Client: My target is an AlpA family transcriptional regulator from Pseudomonadota: MIEDRYIRIKELAVMLSIGKSTIYRLVQENKFPKQIKLTERTAVWRLSVINAWVTEKENIQTVRNPQL

My starting nanobody is: EVQLVESGGGLVQPGGSLRLSCVGSGRTSNLGVMGWYRQAPGQEPEFLARILGDDTTTYADSVKGRFTISRDLAKSTVYLQMDYLKPEDTAVYYCNALDVETLETAWGQGTQVTVSS

Modelled complex:
Amino acid sequence: MIEDRYIRIKELAVMLSIGKSTIYRLVQENKFPKQIKLTERTAVWRLSVINAWVTEKENIQTVRNPQL
Amino acid sequence: EVQLVESGGGLVQPGGSLRLSCVGSGRTSNLGVMGWYRQAPGQEPEFLARILGDDTTTYADSVKGRFTISRDLAKSTVYLQMDYLKPEDTAVYYCNALDVETLETAWGQGTQVTVSS
Repeated sequence: MIEDRYIRIKELAVMLSIGKSTIYRLVQENKFPKQIKLTERTAVWRLSVINAWVTEKENIQTVRNPQL
Repeated sequence: EVQLVESGGGLVQPGGSLRLSCVGSGRTSNLGVMGWYRQAPGQEPEFLARILGDDTTTYADSVKGRFTISRDLAKSTVYLQMDYLKPEDTAVYYCNALDVETLETAWGQGTQVTVSS
């Protein structure tokens, strides 16, 4: 299993190659996993949640394997 | 849009190795989140490995320790090094890319890997 860890917004933005404001906009639009607020100013995500979300968005079922 | 082409598949004996390549072309700015899946006939597609924009990697338990994902950004290429191959690794292997901002995905056409004695 993947070792899980918490990721703060700055690292997440680099990890996903998008801006911090884009992440928060996607959260507000219910298009990205909601953060966990550890404090009023500290928002984190779990790496496992991010990986699950990416897999969901890769939309593997609708691709239907182009070779078949 | 981005186009992905896999290569490097073939026939290999059990215990052997192969390195797959996935070359991106077109709008390569969408190559920040990339990965590999495989599918054997009659089975669901299986996630294998993912590499993120900061080179964080994730592997399925079934291949951890045997497969290694890596990337050469200058060549717009992602690799899957597969070692200690087993007959159950026989499948068509696909690379993909996800643009997190637009939620657009791209998939290659696949490359066949056959592990048989």

How does it sit?

Consultant: The structures and binding effects here are computed estimates that only experiments could confirm. Numbering is sequential along each chain, not by antibody convention. The binder's CDR2 lies against target M15 and N51, while CDR3 covers a hydrophobic patch of L16, I18, W53 and V54. Binder Y37, R50 and N96 converge on target E58. Each mutant builds on the best design so far, the baseline.

Client: Is Y59->S with L98->R a downgrade?

Consultant: Yes, a large predicted downgrade, with no reliable pose. Binder Y59 only grazes target I2, but L98 rests on target V54 and K57. Arginine may suit that greasy, positively charged spot poorly, though neither change is isolated.

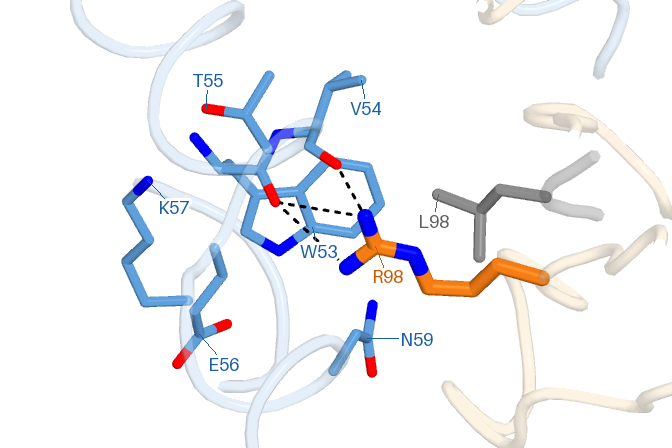
L98->R near target W53, V54 and K57, with the old side chain gray, the new orange and target residues blue. Throughout, dashed lines are the polar contacts of just the one model drawn; a bond that most other predictions lack is treated as absent in the text.

Client: Is R50->S with L98->G a gain, a loss or neutral?

Consultant: A large predicted loss, without a credible complex. Binder R50 hydrogen-bonds to target N51 and T55 and forms a salt bridge with E58. Serine lacks that reach and charge, and glycine removes the leucine's packing surface.

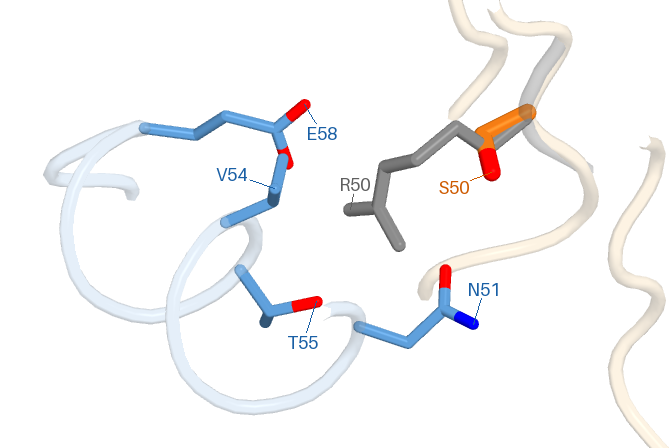
R50->S, overlaid on the earlier pose, near target N51, T55 and E58.

Client: Would V33->H strengthen the grip?

Consultant: No, the predicted grip is far weaker, and the placement uncertain. Binder V33, in CDR1, just brushes target L16 and V54, so that space may not take a larger, polar ring.

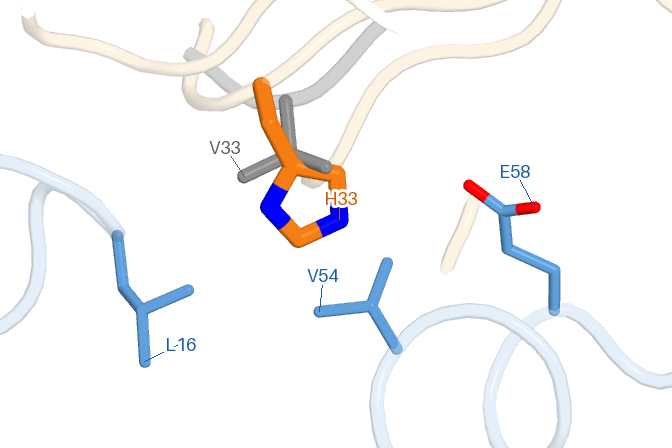
V33->H near target L16, V54 and E58.

Client: Is R50->K with D54->H likely to be stickier?

Consultant: No, likely far less sticky, with no dependable pose. Lysine keeps the charge but lacks arginine's spread of hydrogen-bond donors. Binder D54 also gives up its place against target M15 to a ring, so either change could be responsible.

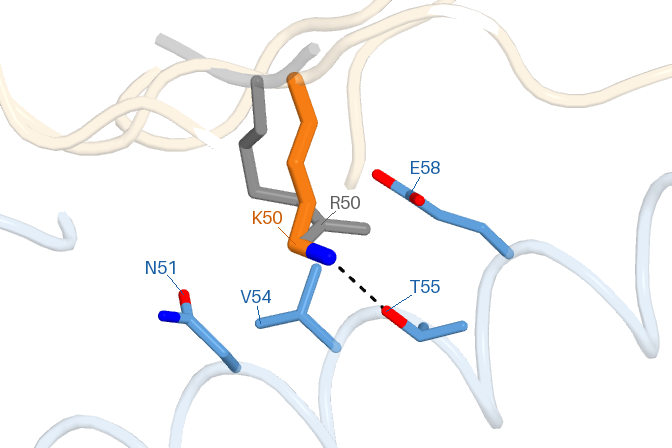
R50->K near target N51, T55 and E58.

Client: Should V33->M with N96->K count as a downgrade?

Consultant: Yes, a steep predicted one, lacking a convincing pose. Binder N96, in CDR3, hydrogen-bonds to target E58. Lysine complements that charge, but both new side chains are longer and may crowd the interface.

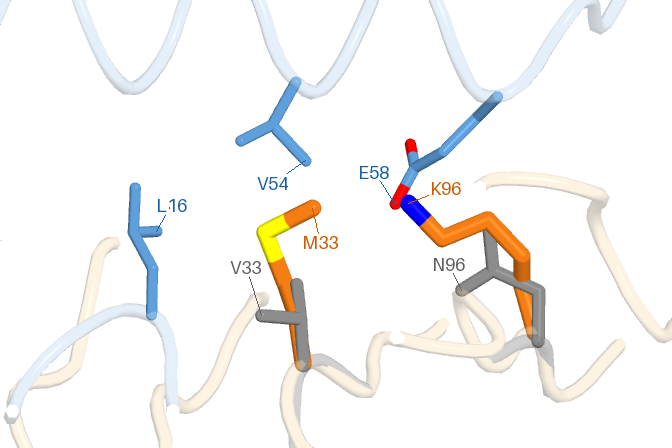
N96->K and V33->M, overlaid on the earlier pose, near target L16, V54 and E58.

Client: How would you label G53->I?

Consultant: A large predicted loss, with no trustworthy placement. Binder G53 makes a backbone-to-backbone hydrogen bond with target M15, and bulky, branched isoleucine may obstruct that close approach.

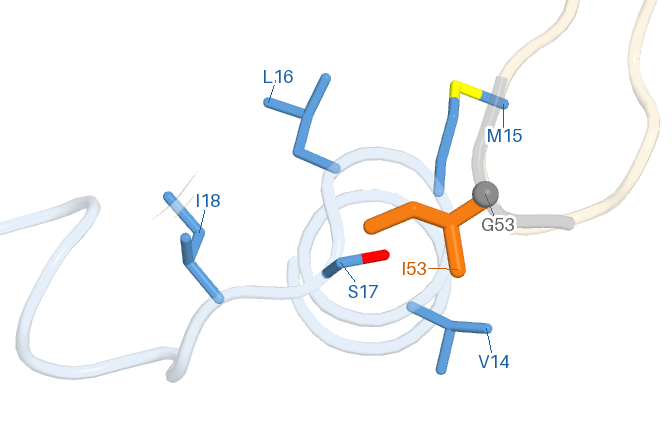
G53->I, overlaid on the earlier pose, near target M15, L16 and S17.

Client: Would L98->D with T105->W tighten the hold?

Consultant: No, the modelled hold is much weaker, and no pose is secure. Aspartate would put charge against target V54, while tryptophan adds considerable bulk where binder T105 meets target E58.

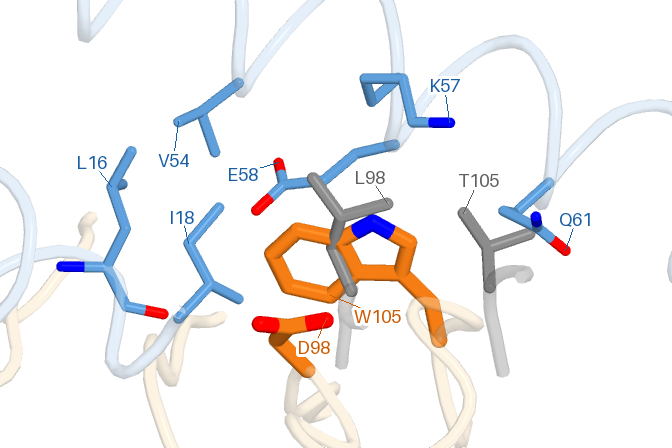
T105->W and L98->D near target V54, K57 and E58.

Client: Is N96->Y with T105->S stickier?

Consultant: No, likely less sticky. Binder Y96 still bonds to target E58, and S105 finds target Q61. However, binder Y37 loses its hydrogen bond to E58, and binder R50 and T58 lose theirs to target N51. The new contacts apparently don't compensate.

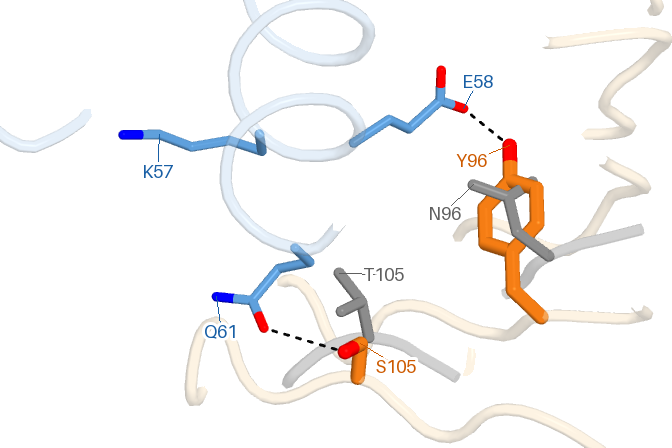
T105->S and N96->Y near target K57, E58 and Q61.

Client: Is T56->K with L103->K a step down?

Consultant: Yes, a big predicted step down. Binder position 56 trades packing on target M15 for a positive charge near target R5. Binder K103 keeps touching target W53 but sits close to K57. Repulsion plausibly hurts, and the hydrogen bonds to target N51 disappear too.

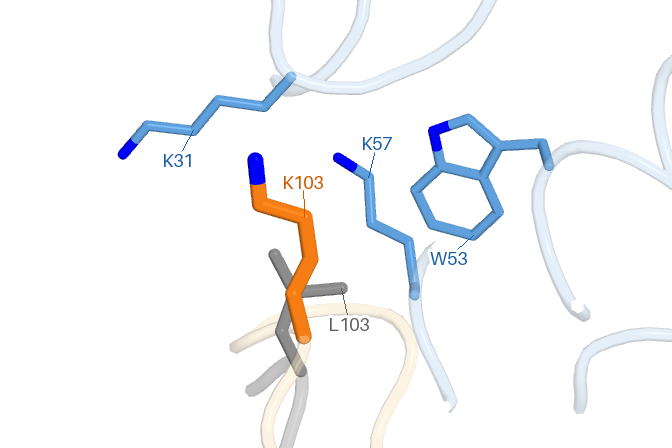
L103->K near target K31, W53 and K57.

Client: Gain, loss or neutral for T58->N with L98->Q?

Consultant: A heavy predicted loss, with the complex unresolved. Binder T58 touches target I2 and bonds to N51. Asparagine alters that fit, while glutamine brings a polar group to target V54, possibly the costlier change.

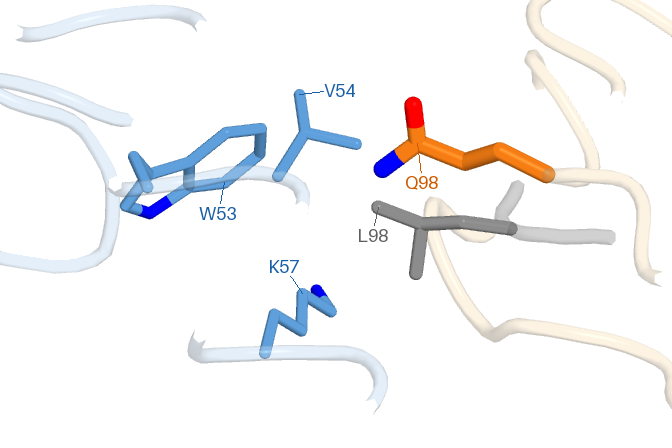
L98->Q near target W53, V54 and K57.

Client: Would G53->A strengthen the grip?

Consultant: Yes, it strengthens predicted binding. Binder A53 keeps the backbone bond to target M15 and adds contact with S17. A methyl seems to fit where isoleucine does not. This becomes the baseline.

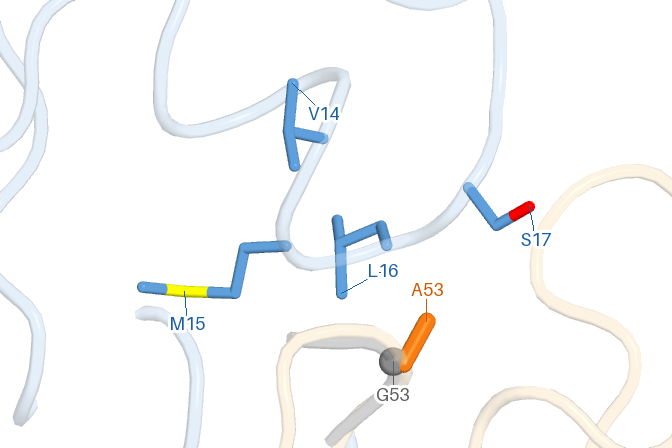
G53->A near target M15, L16 and S17.

Client: Is T58->K with T105->V likely to be stickier?

Consultant: Yes, likely stickier, and both carry forward. Binder K58 still lies against target N51 but loses threonine's hydrogen bond, and V105 remains peripheral. Binder V33 gains contact with target V54, and L103 with target K31. The changed residues' own contacts don't explain the improvement.

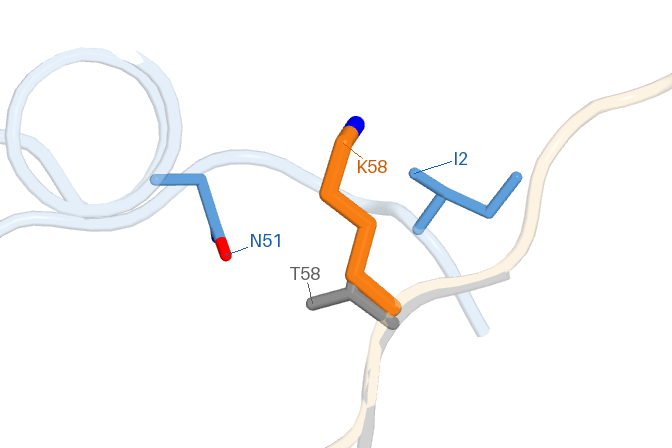
T58->K near target I2 and N51.

Client: Is L103->E a downgrade?

Consultant: No, the prediction is essentially a lateral move, so leucine stays. Binder E103 keeps contact with target K31 and W53 and forms a salt bridge with K57, while binder E101 pairs with target R25. The cost of drawing charges out of water may cancel the benefit.

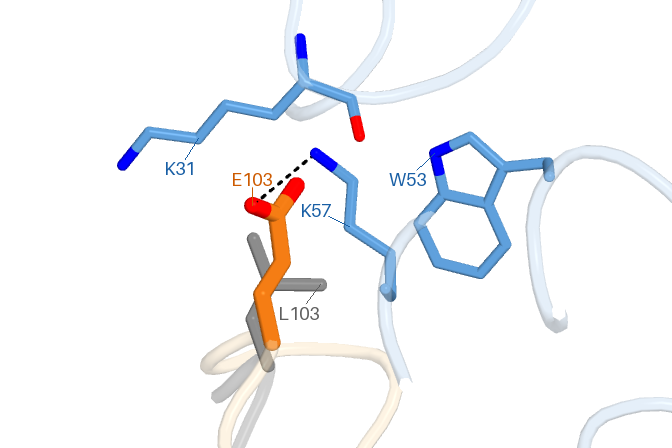
L103->E near target K31, W53 and K57.

Client: What label fits L98->Y with V100->L?

Consultant: A large predicted loss, with no settled pose. Binder V100 nestles among target L16, I18 and W53, next to L98's site. Enlarging both may overfill the patch.

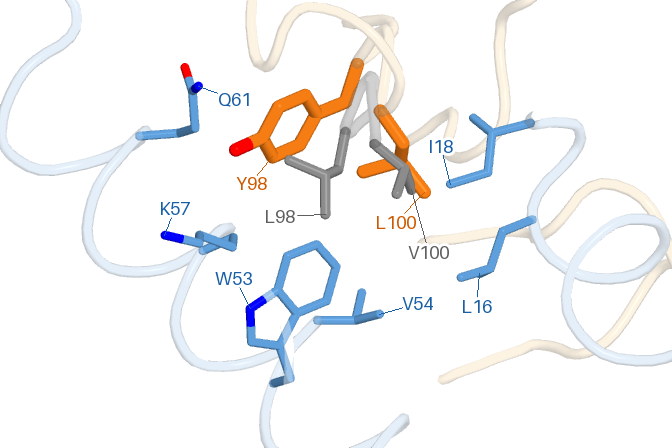
V100->L and L98->Y near target L16, I18, W53 and V54.

Client: Would L52->F with L103->I strengthen the hold?

Consultant: Yes, the computed hold is stronger, making this the baseline. Binder L52 contacts only target M15, whereas F52 also reaches L16, I50, N51 and V54. Binder I103 adds target K57. The ring's broad hydrophobic contact is the likelier contributor, though the changes come together.

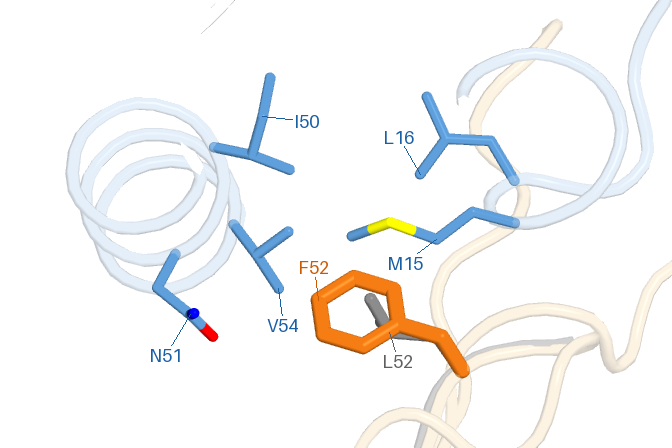
L52->F near target M15, L16, I50, N51 and V54.

Client: Is R50->D with D54->E stickier?

Consultant: No, likely much less sticky, with no believable pose. Aspartate turns the salt bridge with target E58 into probable repulsion, and binder E54 retains a negative charge near target E11.

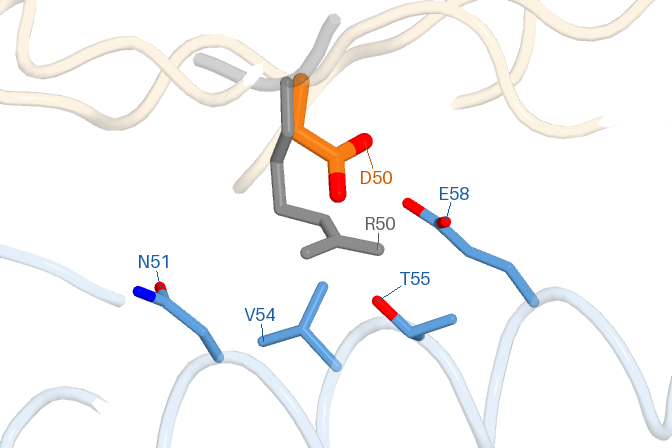
R50->D near target N51, T55 and E58.

Client: Should L98->F with V105->Y be considered a downgrade?

Consultant: Yes, a predicted downgrade. Binder F98 keeps target W53 and V54 and adds K57, and Y105 bonds to target N59. Yet binder V33 and F52 both lose target V54, suggesting that the rings displace the central packing.

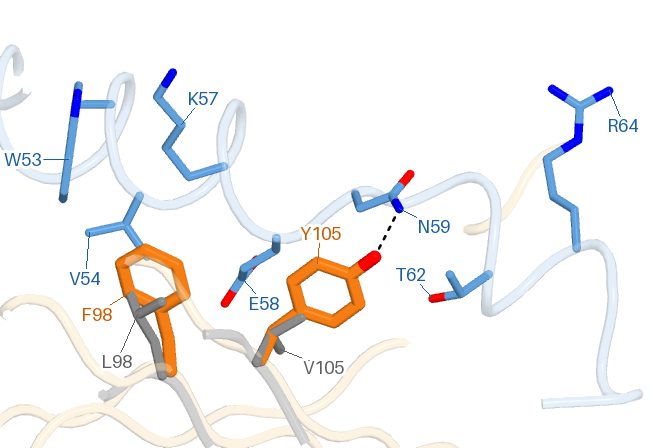
L98->F and V105->Y near target W53, V54, K57 and N59.

Client: Gain, loss or neutral for D54->N with I103->L?

Consultant: Neutral in the prediction, so the baseline stands. Binder N54 replaces a like-charge encounter with target E11 with a hydrogen bond, while L103 loses target K57. These may offset, or both may matter little.

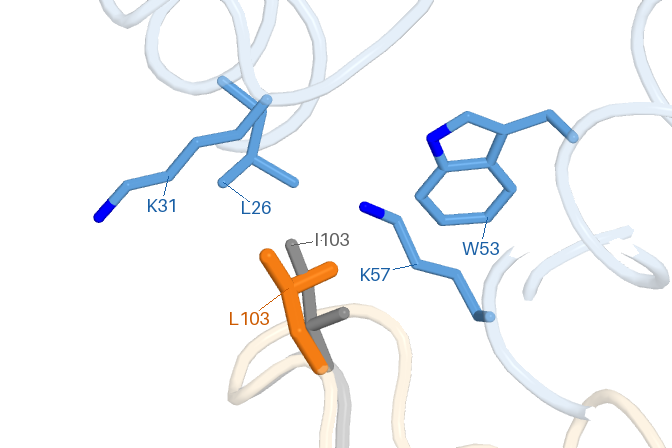
I103->L near target K31, W53 and K57.

Client: Would F52->W with D54->V strengthen the grip?

Consultant: No, it weakens the predicted grip. Binder W52 keeps the hydrophobic contacts but loses target N51, and V54 on the binder touches target V14 and M15. Tryptophan may fit less snugly, but valine could share the blame.

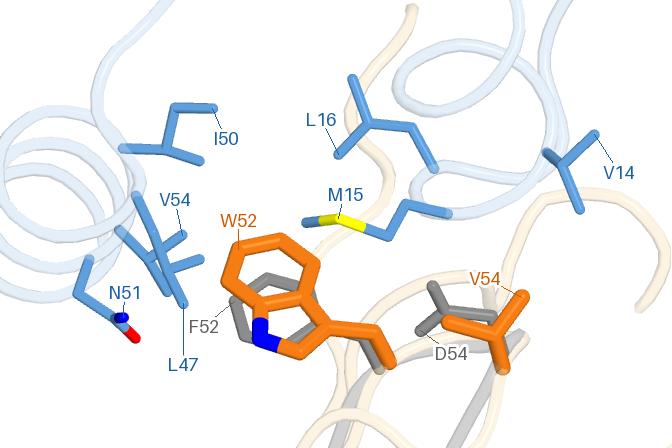
F52->W and D54->V near target V14, M15, I50 and N51.

Client: Which design comes out best?

Consultant: The one carrying L52->F, G53->A, T58->K, L103->I and T105->V. Its predicted binding is far better than the starting design's, and its interface is modelled with confidence: EVQLVESGGGLVQPGGSLRLSCVGSGRTSNLGVMGWYRQAPGQEPEFLARIFADDTTKYADSVKGRFTISRDLAKSTVYLQMDYLKPEDTAVYYCNALDVETIEVAWGQGTQVTVSS

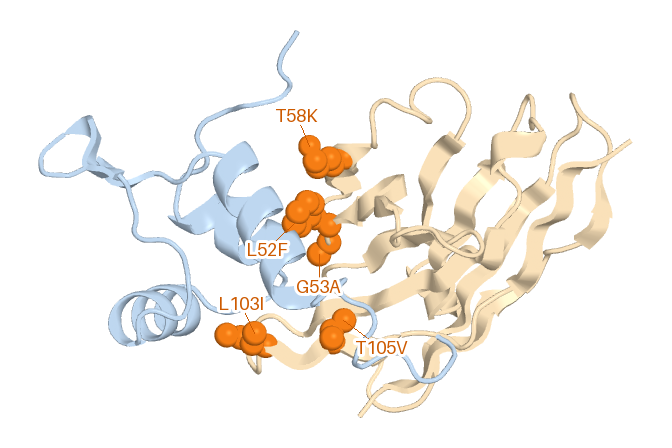
The final complex, target pale blue and binder pale orange, with side chains that differ from the start as orange spheres.

Client: So what does this target want from a binder?

Consultant: The predictions favor closely fitted hydrophobic packing beside a polar anchor. Target M15, L16, I18, W53 and V54 are best covered by binder F52, L98 and V100, with small residues at binder positions 33 and 53: valine and alanine respectively. Target E58 pairs with binder R50, Y37 and N96, and the arginine also bonds to target N51 and T55. Binder position 103 is more forgiving, accepting leucine, isoleucine or glutamate.

The predictions argue against bulk at binder 33 or 53, and against positive charge facing target R5 or K57. Every mutant replacing binder R50 or L98 fares worse, although each carries a second change. Extra hydrogen bonds or salt bridges do not by themselves promise better predicted binding, especially when existing contacts shift to make room.